The starting design is a 69-residue, three-helix minibinder that lays its first two helices across the strands and loops of a leucine-rich repeat domain-containing protein from Pedobacter. All structures and binding effects described here are computed predictions, not laboratory measurements.

Target sequence: MIRNRLILLTIYMSIMNYAAGQTDQKDLMINYSKFISTNNFENTARIEKIYVFNDSTLIFPVIKGENMPKNGIKVEMPKWIGNCKNLKEFYMVGLFISDLDSNITRLENLEKLKFSIPKNSDVEKIISDLAKFKNLKVLDLSDSVIDKKQLEKFEIGLPQVKVIDSSFFK

Starting binder: MSEKYLDLLVKRADYAVEKGYDAGSVVRNFFEMAEFGKGNFPPSVLDRIEEAREKYRPYIEAYEARQRQ

Here is the predicted structure of the unmutated complex.
């Protein structure tokens, strides 16, 4: 009995170690530089969640008294992102993004999106792009500093979406 | 790689607490990433996540309370 449980645990740990080097997992955790530089990704149909983290210049998350970036970057999404037909959750952490690549709107099943916008964001443009998602339920902007007028614009422009800003957790 | 980022988040949370700043955003991001990757982290990383969970329990309880609203 104990030996059989140890054998099962050993098999489980071996499967987990094997899977850590593979793309057969439903969840992809990847640093930003590798995310944008990878031309092809296998098993895109299996991916249900992506977590992109920027570990190159960590001034993130913003703590009281630190300067919020005034301008963001334009992220050109890798072409394979549009093939992630089963993607439900997409997190981009450690980045301030001023322009979303239109390829992201091909993610028909996306339910949760997290990213950060800089102080000088074109909120109407962002809302127009995000309105194209059919199934978006949660927009997490909690790492952004947006004012009440901007939050109201998101809520009016995306009435079916729960918009989370930094005040949600205070 | 992701372990390094988790370590940096812990350092930022510790800094915020030391200075009397609101560590909530940093702690939230730490546990968001920890929850996302829990099926893929080795046991040593999981142990450090549990240590952090105890250390930052008040922030976790506040976060969970807000989620219920």
């Amino acid at each position: 009995m104990i030996r059989n449980r140890l054998i099962l645990l050993t098999i489980y740990m071996s499967i987990m170690n094997y899977a850590a080097g593979q793309t057969d997992q439903k969840d992809l955790m990847i640093n930003y530089s590798k995310f944008i530089s990878t031309n092809n990704f296998e098993n895109t149909a299996r991916i249900e969640k992506i977590y992109v983290f920027n570990d190159s210049t960590l001034i993130f998350p913003v703590i009281k008294g630190e300067n919020m970036p005034k301008n963001g970057i334009k992220v050109e999404m890798p072409k394979w992102i549009g093939n992630c037909k089963n993607l439900k959750e997409f997190y981009m952490v450690g980045l301030f993004i001023s322009d979303l690549d239109s390829n992201i709107t091909r993610l028909e099943n996306l339910e949760k999106l997290k990213f950060s916008i800089p102080k000088n964001s074109d909120v109407e443009k962002i809302i127009s792009d995000l309105a194209k998602f059919k199934n978006l339920k949660v927009l997490d902007l909690s790492d952004s500093v947006i004012d009440k007028k901007q939050l109201e614009k998101f809520e009016i422009g995306l009435p079916q979406v729960k918009v989370i800003d930094s005040s949600f957790f205070k | 790689m992701s372990e390094k980022y988790l370590d940096l988040l812990v350092k930022r949370a510790d800094y915020a607490v030391e200075k009397g700043y609101d560590a909530g955003s940093v702690v939230r991001n730490f546990f968001e990433m920890a929850e996302f990757g829990k099926g893929n982290f080795p046991p040593s990383v999981l142990d450090r996540i549990e240590e952090a969970r105890e250390k930052y329990r008040p922030y976790i309880e506040a976060y969970e309370a807000r989620q219920r609203q």

On binder helix 1, Y5 rests against target F53, N54, D55 and V93. Binder R12 lies along a target loop, hydrogen-bonding to the backbone of P61 and forming a salt bridge with E66. On helix 2, R28 pairs with target D143, E32 pairs with target K114, and F36 covers a patch that includes target M29, Y51 and Y91.

Each variant is built from the current lead, the best design so far. Residues belong to the binder unless assigned to the target.

## Variant 1

If R12->F, Y21->W and E32->I are made, the binder is predicted to bind far worse. No reliable pose emerges. Hydrophobic side chains cannot replace the salt bridges from R12 to target E66 and from E32 to target K114, a likely cost, though the bulkier W21 beside target I63 may also contribute.

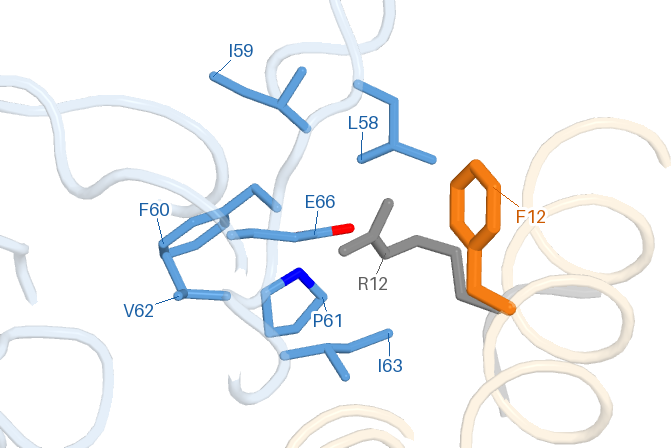
R12->F overlaid on the earlier pose, with the old side chain gray, the new one orange, and target residues L58 to I63 and E66 blue. Throughout, dashed lines are the polar contacts of just the one model drawn; the discussion ignores those that don't recur across predictions.

## Variant 2

The predicted affinity with E32->M, F36->M and F41->L is severely compromised. The binder cannot be placed with confidence. Methionine offers neither the charge that E32 presents to target K114 nor the flat ring that F36 sets against target Y51 and Y91. The original F41 only grazes target M29.

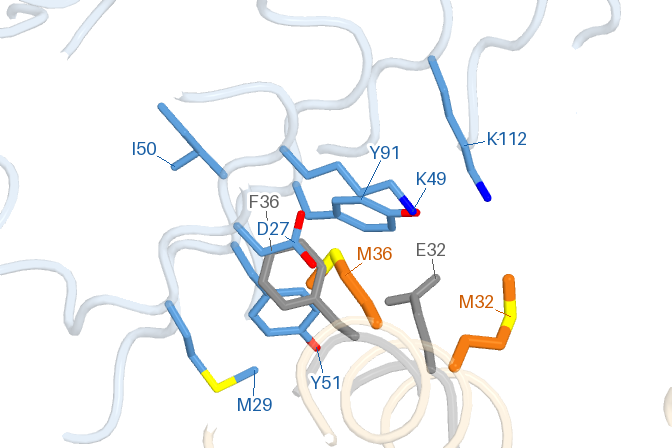
F36->M and E32->M overlaid on the earlier pose, near target K49, Y51 and Y91.

## Variant 3

If K19->E, G24->N and R48->E were made, binding would be expected to weaken. None of the original residues touches the target steadily, and the variant's pose is uncertain, so contacts do not explain the loss.

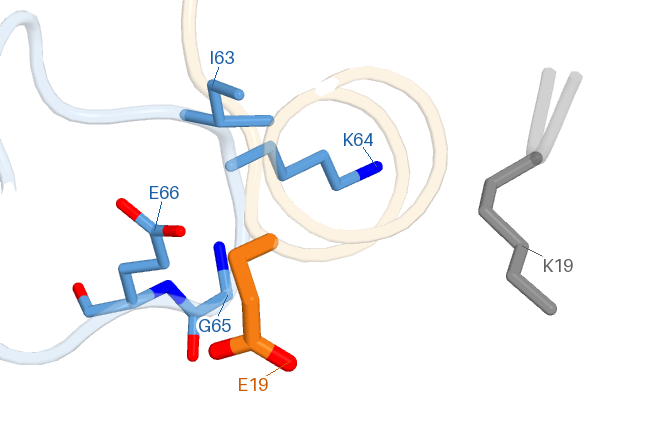
K19->E overlaid on the earlier pose, near target I63 to E66.

## Variant 4

With M1->G, G24->S and N40->Q, the binder is predicted to bind better. Position 1 gives up its packing against target N31 and F53, S24 makes no lasting contact, and N29 loses a hydrogen bond to target K114. The longer Q40 brushes target D27 and M29 as well as Q25. That reach may help, but no mutation can be credited alone. This becomes the current lead.

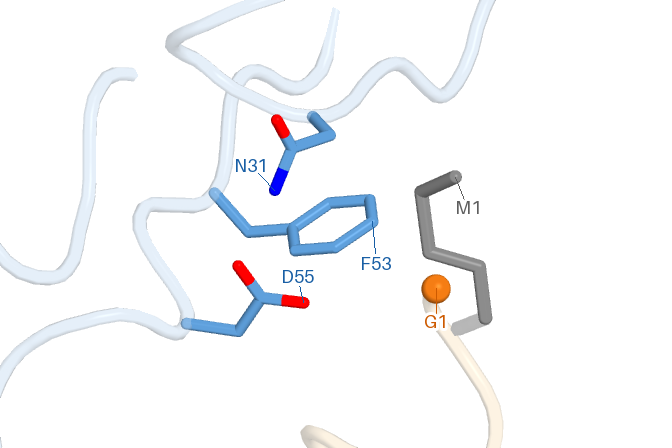
M1->G beside target N31, F53 and D55.

## Variant 5

Computed affinity for Y5->Q with F41->I falls sharply. Q5 keeps target F53 but loses N54, D55 and V93, suggesting that a slim polar side chain cannot cover the surface a ring does. I41 also loosens the contact with target M29.

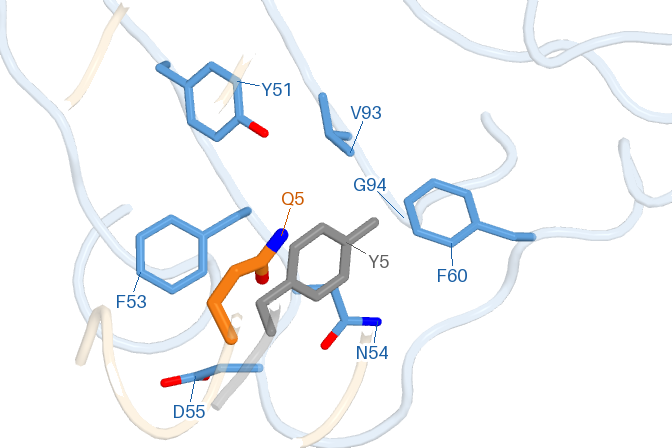
Y5->Q among target F53, N54, D55 and V93.

## Variant 6

Were R12->A and M33->R made, modelled binding would be badly compromised. There is no dependable pose. Alanine is too short to follow the target loop and cannot pair with target E66, while R33 brings a charge to where methionine meets target M29, Y51 and F53. Either could be responsible.

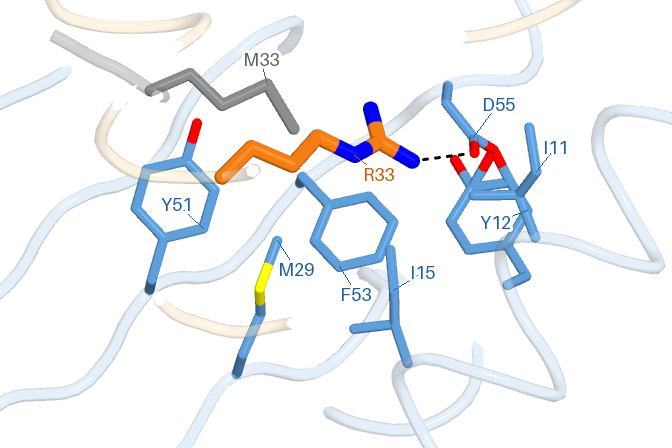
M33->R near target M29, Y51 and F53.

## Variant 7

If R12->E and R28->H are made, the binder is expected to bind far worse. Its placement becomes uncertain. Both arginines face acidic target residues, E66 and D143 respectively. Glutamate would tend to repel its partner, and histidine is shorter and mostly neutral, so both salt bridges are probably lost.

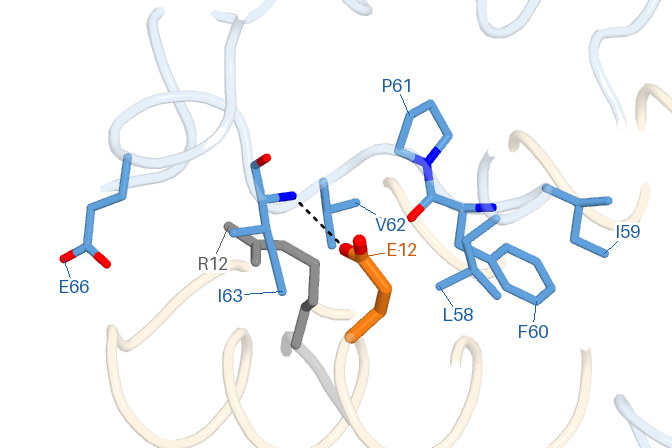
R12->E beside target L58 to I63 and E66.

## Variant 8

For S2->D with L8->T, predicted affinity is greatly reduced. In the current lead, S2 touches target F53 and L8 skims target D55 and L58. An added acid might repel target D55, and threonine favors helices less than leucine does, but without a trustworthy pose these remain guesses.

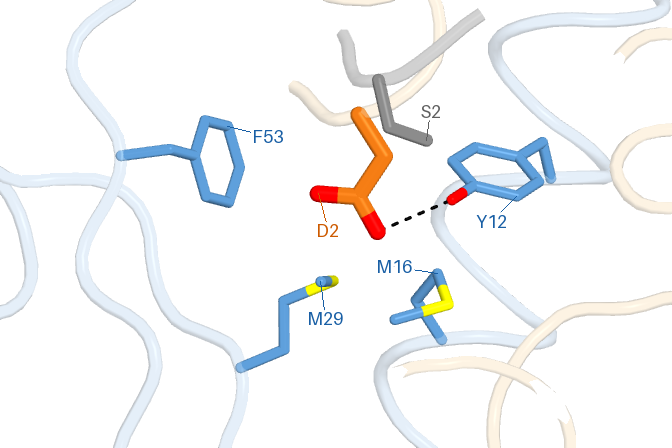
S2->D near target M29 and F53.

## Variant 9

If S2->T and R28->M were made, predicted binding would suffer heavily. T2 only brushes target F53. M28 loses arginine's salt bridge to target D143, its hydrogen bond to the target S142 backbone and its packing against target F169. The binder shifts, and R12 parts from target E66, suggesting that R28 helps hold the overall orientation.

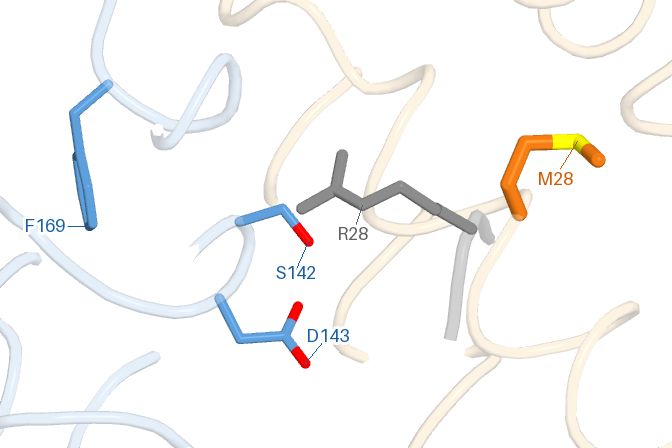
R28->M beside target S142, D143 and F169.

## Variant 10

With R28->W, E32->D and F36->N, the binder is predicted to bind far worse. No clear pose is found. Tryptophan cannot form a salt bridge with target D143, aspartate has less reach toward target K114, and asparagine offers little surface to target Y51 and Y91. These possible costs cannot be separated.

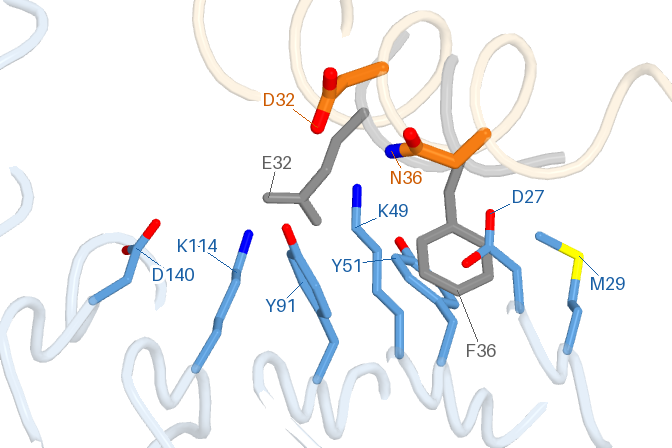
F36->N and E32->D overlaid on the earlier pose, near target Y51, Y91, K114 and D140.

## Variant 11

Modelled affinity for Y5->I, R12->E and A16->L is severely compromised. The pose is unresolved, but the old contacts suggest reasons: the ring against target F53 is gone, an acid replaces the partner of target E66, and leucine may crowd target I63 where alanine fits.

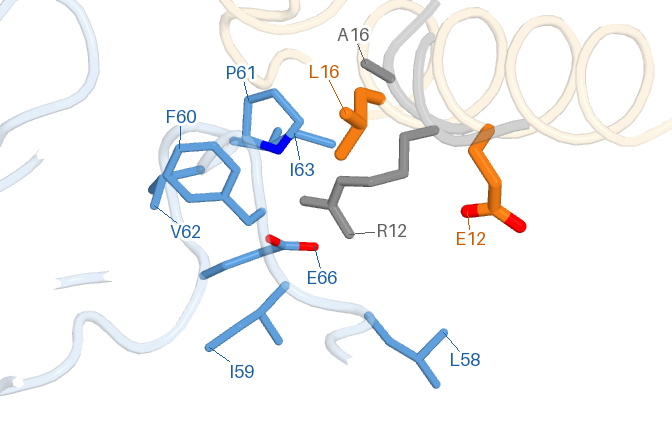
R12->E and A16->L overlaid on the earlier pose, along target L58 to I63 and E66.

## Variant 12

Were L9->I and N29->D made, binding would be expected to weaken greatly. Both original residues touch target P61, and N29 hydrogen-bonds to target D143. Aspartate lacks the amide's donor group and would set one acid against another, while isoleucine's branching may alter the packing. No reliable pose is available to check either idea.

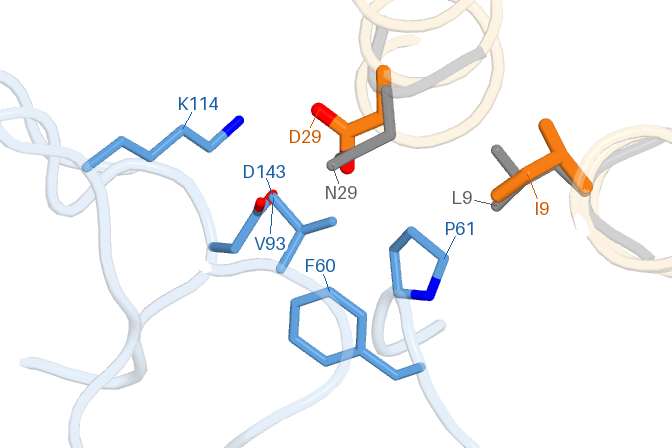
N29->D and L9->I overlaid on the earlier pose, near target P61, K114 and D143.

## Variant 13

If Y5->F and F31->Y are made, the binder is predicted to bind better. F5 keeps tyrosine's contacts and adds target G94, suggesting that the ring matters and the hydroxyl is dispensable. Y31 has no steady target contact but could act indirectly. Elsewhere, G1, R12 and N29 gain hydrogen bonds to target D55, F60 and K114 respectively, while E32 loses its bond to target Y51. Both mutations enter the current lead.

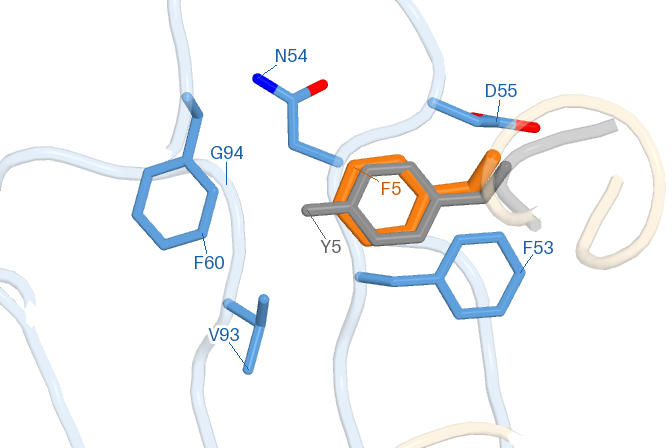
Y5->F among target F53, D55, V93 and G94.

## Variant 14

Predicted affinity for S2->V, K4->R and R53->I is reduced. V2 still touches target F53, R4 gains a hydrogen bond to the target D55 backbone, and I53 stays off the interface. However, F5 loses target V93, V26 loses target I63, and N29 loses its bond to target K114. These losses may outweigh the local gain.

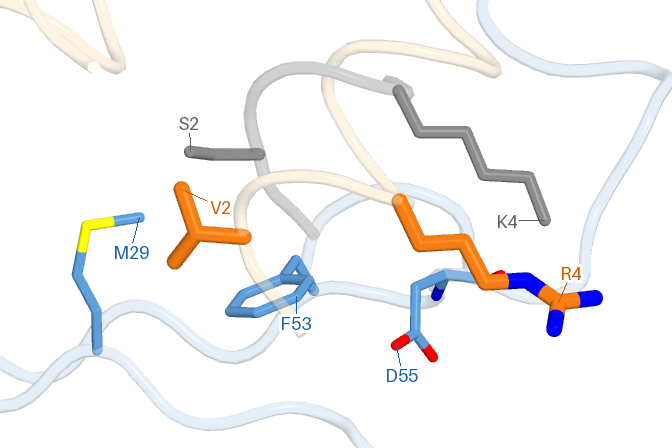
S2->V and K4->R near target M29, F53 and D55.

## Variant 15

If V10->E, A13->G and Y21->L were made, computed binding would be far weaker. L21 keeps the contact with target I63, and positions 10 and 13 have no steady target contact before or after. Glycine may destabilize helix 1, and glutamate may disturb the binder's own packing, which could explain why R12 loses its hydrogen bond to the target F60 backbone.

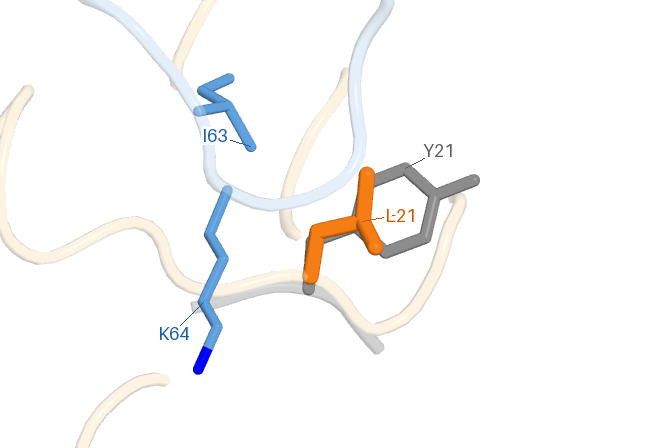
Y21->L beside target I63 and K64.

## Variant 16

With Y21->L, F41->L and R53->I, the binder is predicted to bind better. L21 and L41 preserve the contacts with target I63 and M29, and I53 remains off the interface. L8 settles against target D55 and S25 against target P61, while S2 and A16 lose contacts, so no single cause stands out. Each mutation has already appeared in a poorer variant, a reminder that a group's outcome need not apply to every member. This becomes the current lead.

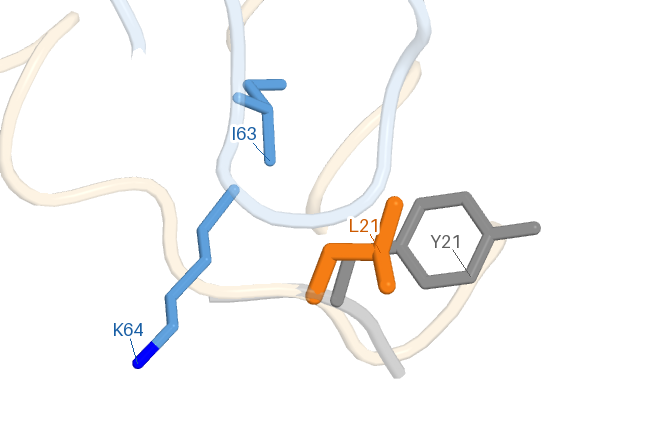
Y21->L with target I63 and K64.

## Variant 17

For R12->V, M33->Y and F36->Y, predicted affinity drops steeply. The binder has no convincing placement. Valine cannot reproduce arginine's polar bonds to target P61 and E66. The tyrosines add bulk near target M29 and a hydroxyl near target Y51 and Y91, with unknown individual effects.

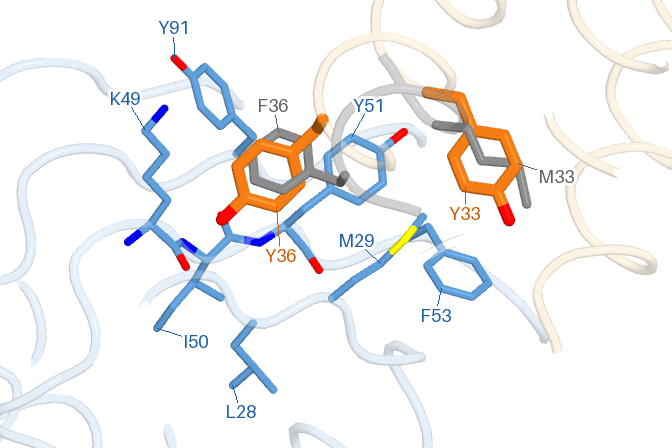
F36->Y and M33->Y near target M29, Y51, F53 and Y91.

## Variant 18

Were R12->S and F36->D made, modelled binding would be severely compromised. The pose is again uncertain. Serine lacks the length and charge to engage target E66, and aspartate replaces a broad ring with a small acid near target D27, probably weakening both helices' hold.

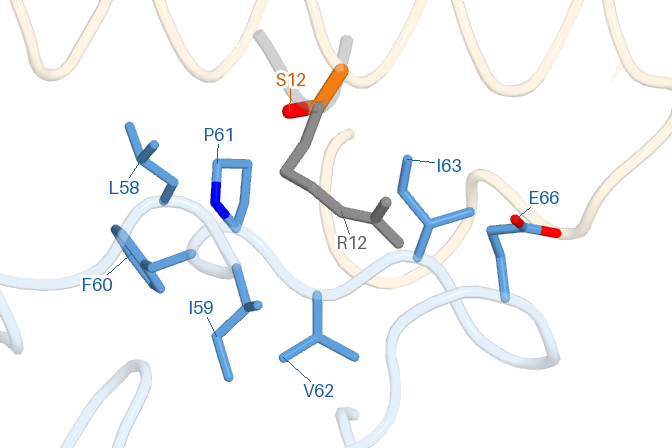
R12->S beside target L58 to I63 and E66.

## Variant 19

If L8->A, R12->Y and G39->M are made, the binder is predicted to bind far worse. A8 trades target D55 and T57 for L58, and M39 gains contact with target N17 and Q25. Y12 still lies along the target loop and hydrogen-bonds to the backbone of L58, but the bonds to target P61 and E66 disappear. The new packing apparently cannot offset the losses.

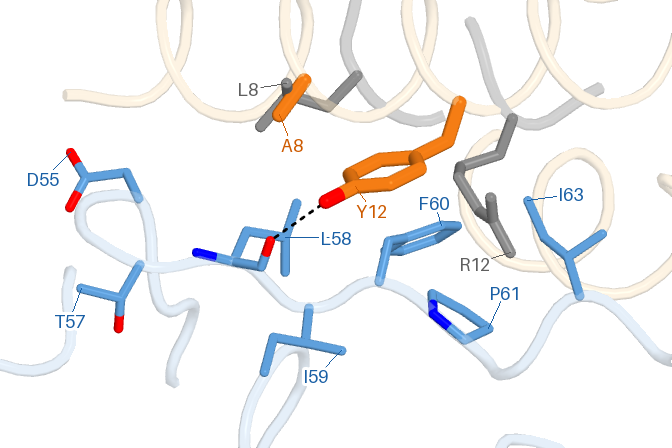
R12->Y and L8->A near target D55, T57, L58, F60 and I63.

## The final design

The best design is variant 16, predicted to bind far better than the start. It carries M1->G, Y5->F, Y21->L, G24->S, F31->Y, N40->Q, F41->L and R53->I, and its interface is modelled with confidence.

Final binder: GSEKFLDLLVKRADYAVEKGLDASSVVRNFYEMAEFGKGQLPPSVLDRIEEAIEKYRPYIEAYEARQRQ

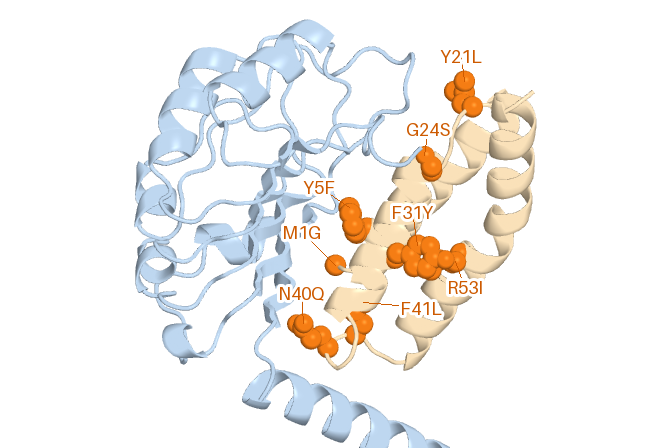
The final complex, with the target pale blue, the binder pale orange and the side chains that differ from the start as orange spheres.

## What this target wants

On helix 1, the predictions favor an aromatic ring at position 5, phenylalanine in the best design, against target F53 and V93. They also favor arginine at 12, which combines loop packing, a hydrogen bond to the target P61 backbone and a salt bridge to target E66. Every variant replacing R12 fares far worse, although each carries other mutations too.

On helix 2, they favor keeping R28 by target F169, the neutral amide N29 by target D143, the acid E32 by target K114, the hydrophobic M33 on target M29, and the F36 ring on target Y51 and Y91. R28's early salt bridge is absent from the final model, so its role is less certain. In the binder's loops, leucine serves at 21 and 41, and Q40 hydrogen-bonds to the backbone of target D27 and M29.

The predictions argue against acids at 12, 29 or 36, removing the rings at 5 and 36, and, more tentatively, glycine within helix 1. They favor modest changes around the edges that leave the central rings and charges in place.